# Replacements in a minibinder against a bacterial DNA repair protein

The binder covers a mostly helical surface of a bacterial DNA repair protein, running from a patch of aromatic and aliphatic side chains to a polar stretch rich in acidic residues. All structures and outcomes here are computed, with no assay behind them.

Target sequence: MRLIATAIIAMLVLTGCQSAYYAAWEKVGVEKRDILVDRVENAKESQEDAQEEFSSALEAFSAVVAFEGGELEDVYNKLNSEYENSLSAANDVTDRIDKVESVAEALFDEWEDELDKYQNASLKRESTAKLRDTERRYSALIKTMRKAESRMAPVLSAFQDNVLYLKHNLNASAIGALQGELSTIQNDVDQLIEQMNSAIAESDAFIAAMSN

Starting binder, 93 residues: DDDDDDDDDSEELEEEMEEIVKFMFKQYKEAKKEGVSHKELDILLDMLGALVLMLENPEENAEEFLKLAEAFMKKFEKFVKEAKKRRRRRRSQ

In silico complex, binder last:
């Protein structure tokens, strides 16, 4: 009951604010289609930023292999900082994908309602076909972005586990444990980056298609 | 008379505020093309969203609108200048 009630209240508040927000933008000639393109661009950029952060984190974790001495606290601080940066970038990706989804749903709902206003059957059929084509392109985009998004959590968990272990075990044994995890971490980061490349390419394709 | 003048002034005020927002949205898009960072673009977009919502009550919000619009332009100019510096560094390597 509490989780369902919270979700309903959040949806009602967000829907009301978003409807007024979109209406205010339309007063200045910025349509939902324009906002959608802008939000897809922003989601693409957040994935590019996340690739950079996850790559930086992987580099820092990989440097542990070459650890030959020095301050273990410095190793911990570096790895923890990279984890925190990666977490922040991942949260930004999720937020921007959510914003894409929100405006896309509002756009398609409005477009669908407007189809019933046509008196000209030929124009209605053409607009319906355009709507369905746009929905198919959007579906491919959001699926690809959500697939990349879903691969971030396992990587972040692996980073966090190793950072937490080092935090409480500042010794050579903890460094050895980290070295033992590196091939798995590298494989997971490489797969994540590959999925993000796919999402970035799909974003470019969608943006180009909306310009036509 | 004064009420009629106030109503006409209100419509002109709202139209001017709308034109300012249109202009600023174009500047936000230009900042994106110039390579302004993701975080800085978020700041600009949040300021624009607030400006857009102030159009719901133009007369009540006019003073705050102008303050925020000025702040937007200052941040826009700073962020674009910094982005151009970053691009020149990358080209010259």

Each variant is built on, and compared with, the best design so far, called the reference. The starting binder is the first reference.

## 1. K29E

Binder K29, in the first helix, has no persistent contact with the target. With K29E, the binder likely ranks below the reference, which is retained. No reliable bound arrangement emerges. The position lies near target D38 and E41, so the charge reversal may introduce repulsion.

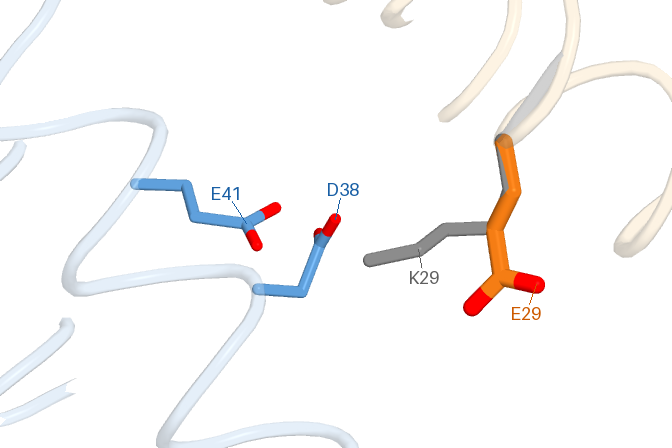
K29E near target D38 and E41, with the variant superposed on the earlier design's pose, the old side chain gray, the new one orange and target residues blue. These views use one predicted model apiece and draw its polar contacts as dashes; the text counts only contacts that most of the models share.

## 2. V21E

Binder V21, also in the first helix, rests against target V28. After V21E, the binder is predicted to bind much worse, and the replacement is dropped. The complex cannot be modelled with confidence. Pressing a carboxylate against a nonpolar surface probably costs hydration without providing a partner.

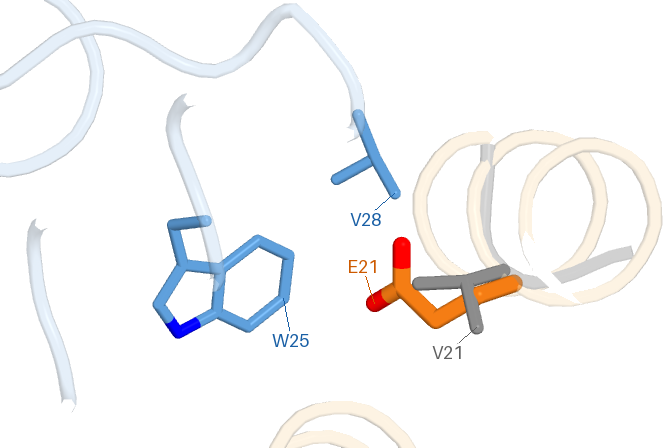
V21E with target W25 and V28, the variant superposed on the earlier design's pose.

## 3. F25W

Binder F25, one turn further along, lies against target W25 and V30. Predicted affinity increases following F25W, and this variant becomes the reference. The tryptophan keeps both contacts and also reaches target D38. Its larger ring plausibly covers more of the boundary between the nonpolar patch and the acidic stretch.

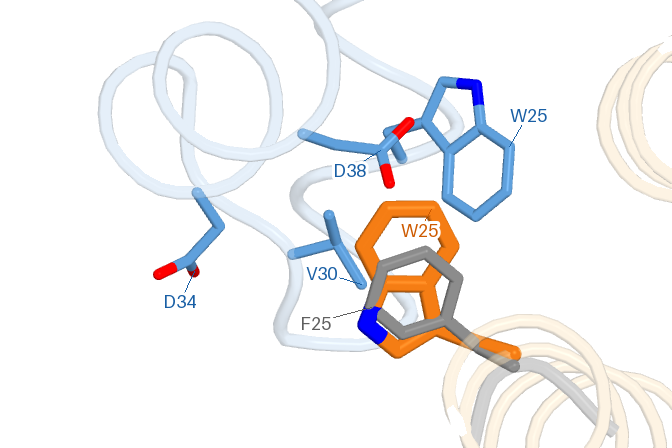
F25W with target W25, V30, D34 and D38.

## 4. V21Y

V21Y puts a large aromatic ring in place of the binder valine that touches target V28. The variant likely ranks far below the reference and is set aside. Its placement on the target is uncertain. Taken with V21E, this suggests a tight site suited to a compact nonpolar side chain.

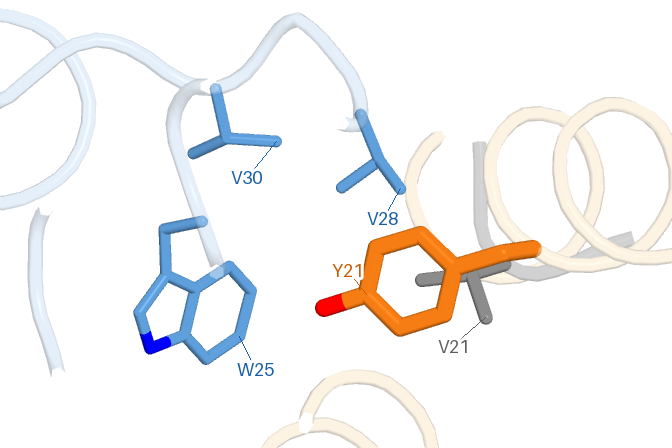
V21Y with target W25, V28 and V30.

## 5. D42S

Binder D42, in the second helix, forms a salt bridge with target R96. With D42S, the binder ends up binding worse in the prediction, so aspartate stays. Serine still hydrogen bonds to R96. Nearby, binder H38 loses its hydrogen bond to target D49, gains one to target D92 and touches target N42. A neutral hydroxyl is probably a weaker partner for arginine than a carboxylate.

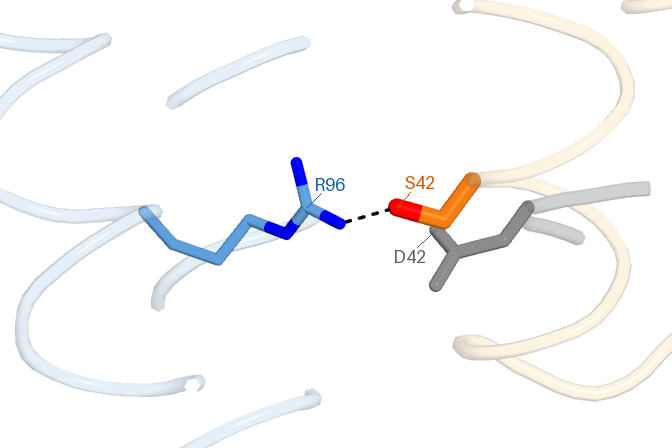
D42S with target R96.

## 6. Y28D

Binder Y28, in the first helix, lies against target D38 and hydrogen bonds to both it and target N42. Computed affinity decreases sharply following Y28D, and the reference is unchanged. No dependable pose is found. Aspartate is likely too short to reproduce the tyrosine's contacts, and it brings negative charge toward target D38.

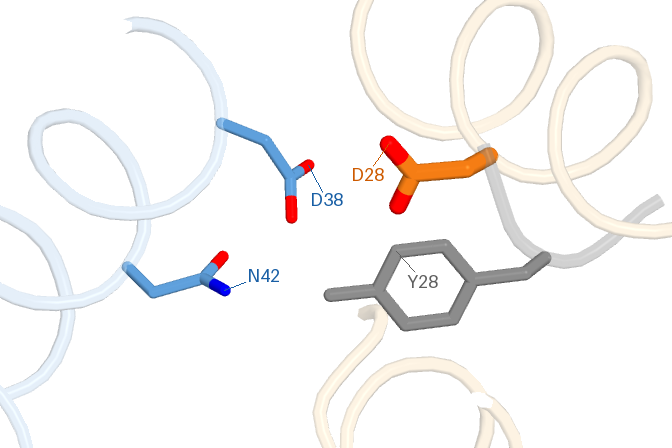
Y28D with target D38 and N42.

## 7. Y28L, D42E and L53R

These replacements alter binder Y28, which bonds to target D38 and N42, binder D42, which pairs with target R96, and binder L53, which touches target Y21 from the second helix. With all three, the binder likely ranks far below the reference, and none is kept. The model offers no trustworthy complex. Loss of the tyrosine hydroxyl, a longer acid or a charge at the aromatic patch could each contribute, but their effects cannot be separated.

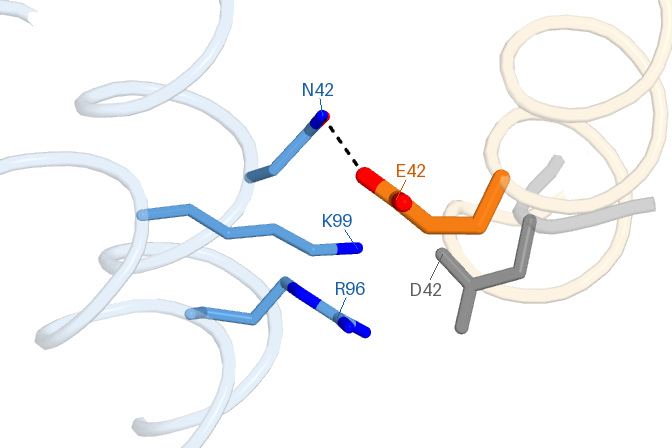
D42E with target N42, R96 and K99.

## 8. W25N

Binder W25 spans target W25, V30 and D38. After W25N, the binder is expected to bind much worse, so tryptophan is retained. The binding geometry is left unresolved. A small polar amide presumably cannot supply the broad nonpolar surface of the ring.

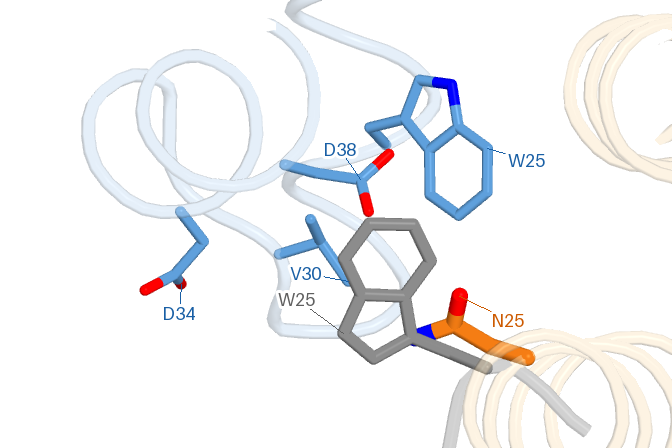
W25N with target W25, V30, D34 and D38.

## 9. E18D, D42S and L53T

Binder E18, in the first helix, touches target V28, while binder D42 pairs with target R96 and binder L53 meets target Y21. Predicted affinity decreases following E18D, D42S and L53T together, and the set is discarded.

Binder D18 contacts target K27 and V28, and binder E14 now also packs against K27. However, binder S42 only grazes target R96, and binder T53 scarcely reaches target Y21. D42S is unfavorable alone and may account for some of the decline, leaving the roles of the other two unclear.

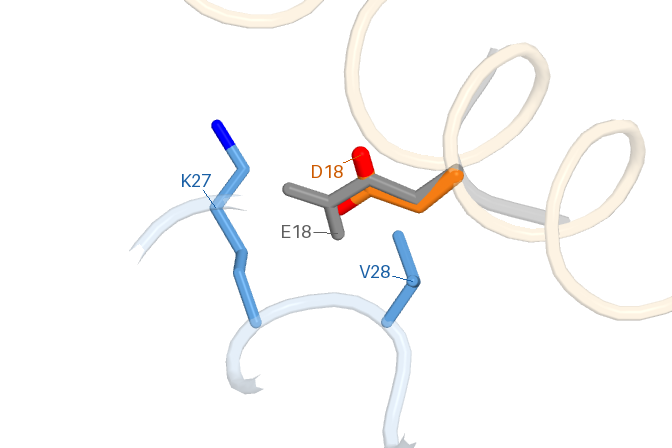
E18D with target K27 and V28, the old binder superposed on the new pose.

## 10. E18Y

E18Y changes only the binder glutamate that rests on target V28. The variant likely ranks alongside the reference and is not adopted. Tyrosine lies against target K27 and V28, but the salt bridge between binder E14 and K27 disappears. The added packing and the lost charge pair may roughly cancel.

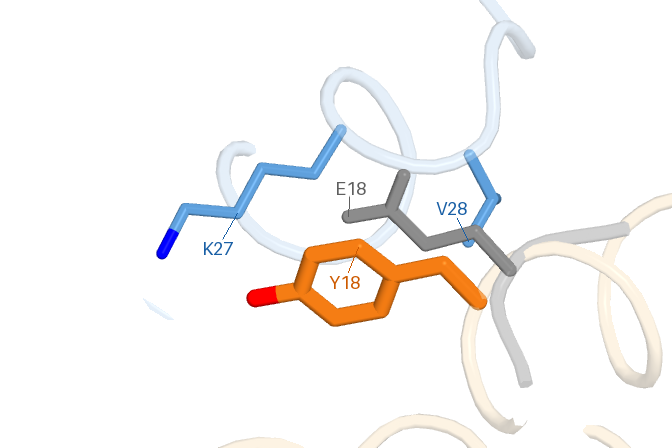
E18Y with target K27 and V28.

## 11. K29N

In the current reference, unlike the starting design, binder K29 forms salt bridges with target D38 and E41. With K29N, the modelled binder ends up binding worse, and lysine stays. Asparagine makes no lasting target contact, and binder K32 loses its hydrogen bond to target N42. Together with K29E, this suggests that the acidic stretch favors a long, positively charged side chain here.

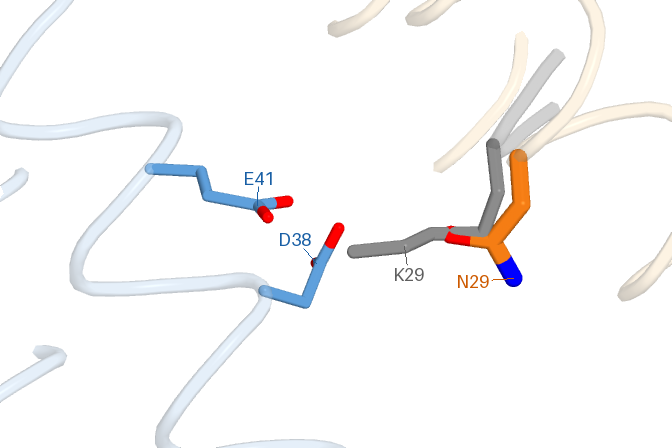
K29N with target D38 and E41.

## 12. H38K

Binder H38, in the second helix, sits against target E45, S46 and D49 and hydrogen bonds to D49. Predicted affinity is roughly maintained following H38K, and the reference stands.

Lysine packs against target E45, D49 and R96 and forms salt bridges with target D49 and D92. It also comes close to the positive charge of R96, and binder K22 loses contact with target V28. These drawbacks may offset the new charge pairs.

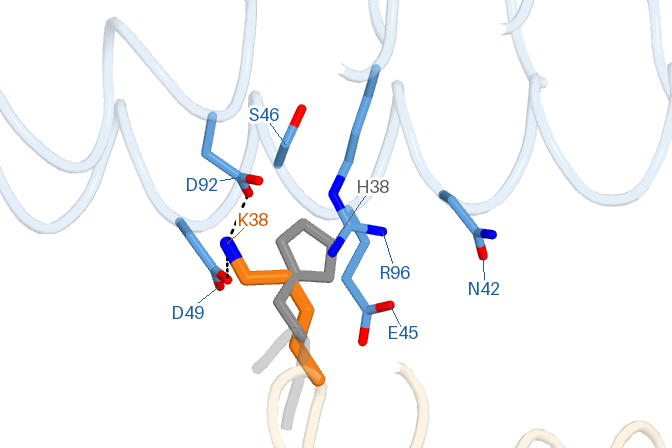
H38K with target N42, E45, S46, D49, D92 and R96.

## 13. H38L

H38L substitutes a nonpolar side chain for the same binder histidine, removing the ring that bonds to target D49. The variant likely ranks far above the reference and takes its place.

Leucine nestles against target N42, E45, S46 and R96, with a backbone hydrogen bond to E45. Further away, binder A50, L53 and K67 gain contacts with target A5, L12 and M1, respectively. Leucine may suit the carbon-rich parts of the surrounding polar side chains, without the desolvation cost of histidine or lysine. The distant contacts may also contribute, although their origin is unclear.

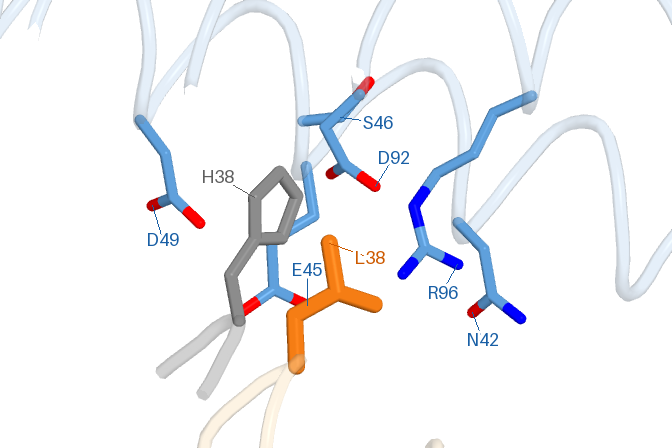
H38L with target N42, E45, S46, D49, D92 and R96.

## 14. W25H

W25H places a smaller, more polar ring where binder W25 meets target W25, V30 and D38. The binder is predicted to bind worse, and the replacement is not carried forward. Histidine keeps the contacts with target W25 and V30 but no longer reaches D38, and binder A50 parts from target A5. The series at this position is consistent with a preference for a large aromatic surface.

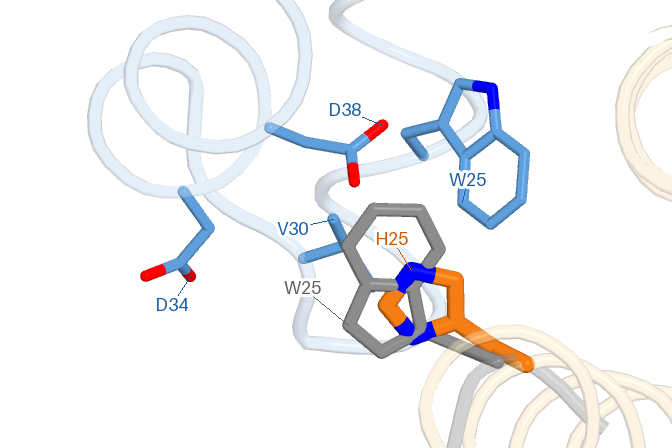
W25H with target W25, V30, D34 and D38.

## 15. G49D, L53M and R88A

In the second helix, binder G49 only brushes target I9, Y21 and W25, and binder L53 now rests on target I8 and L12. Binder R88, in the third helix, has no regular target contact. Computed affinity increases following G49D, L53M and R88A together, and this variant becomes the reference.

Binder D49 hydrogen bonds to target Y21 and W25 and packs against Y21, as does binder M53. Binder V21 gains contact with target W25, binder K67 leaves target M1, and binder A88 stays clear of the target. A carboxylate can accept hydrogen bonds from a tyrosine hydroxyl and an indole NH, which offers a plausible explanation, but no variant isolates any of these replacements.

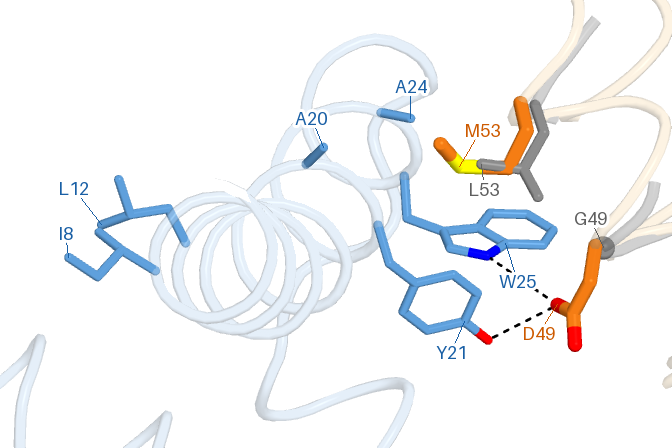
L53M and G49D with target I8, L12, A20, Y21, A24 and W25.

## The resulting design

The best design overall carries F25W, H38L, G49D, L53M and R88A. It is predicted to bind far better than the starting binder, and its interface is modelled with confidence.

Final binder: DDDDDDDDDSEELEEEMEEIVKFMWKQYKEAKKEGVSLKELDILLDMLDALVMMLENPEENAEEFLKLAEAFMKKFEKFVKEAKKRRARRRSQ

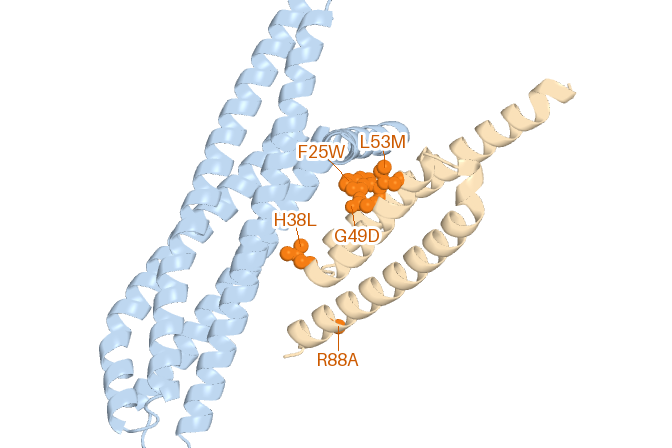
The whole final complex, with the target pale blue, the binder pale orange and side chains that differ from the start as orange spheres.

## What the predictions favor

At the target's nonpolar patch, the predictions favor a compact valine at binder position 21, against target W25 and V28, and a large aromatic at binder position 25, where tryptophan does best. Binder L48 and V52 add packing on target W25 but are never varied. Binder D49 and M53 engage target Y21, with D49 also bonding to target W25, though they are supported only as part of a combined change.

Along the acidic stretch, the predictions favor tyrosine at binder position 28, bonding to target D38 and N42, and lysine at position 29, which joins binder K32 in pairing with target D38 and E41. Beside target R96, they favor leucine at binder position 38 and aspartate at position 42. Leucine outranks lysine despite the latter's salt bridges, so polar surroundings need not call for a polar side chain.

The replacements to avoid, on these predictions, are charged or bulky residues at binder position 21, smaller polar residues at 25, acids at 28 or 29, and loss of the charge at 29 or 42.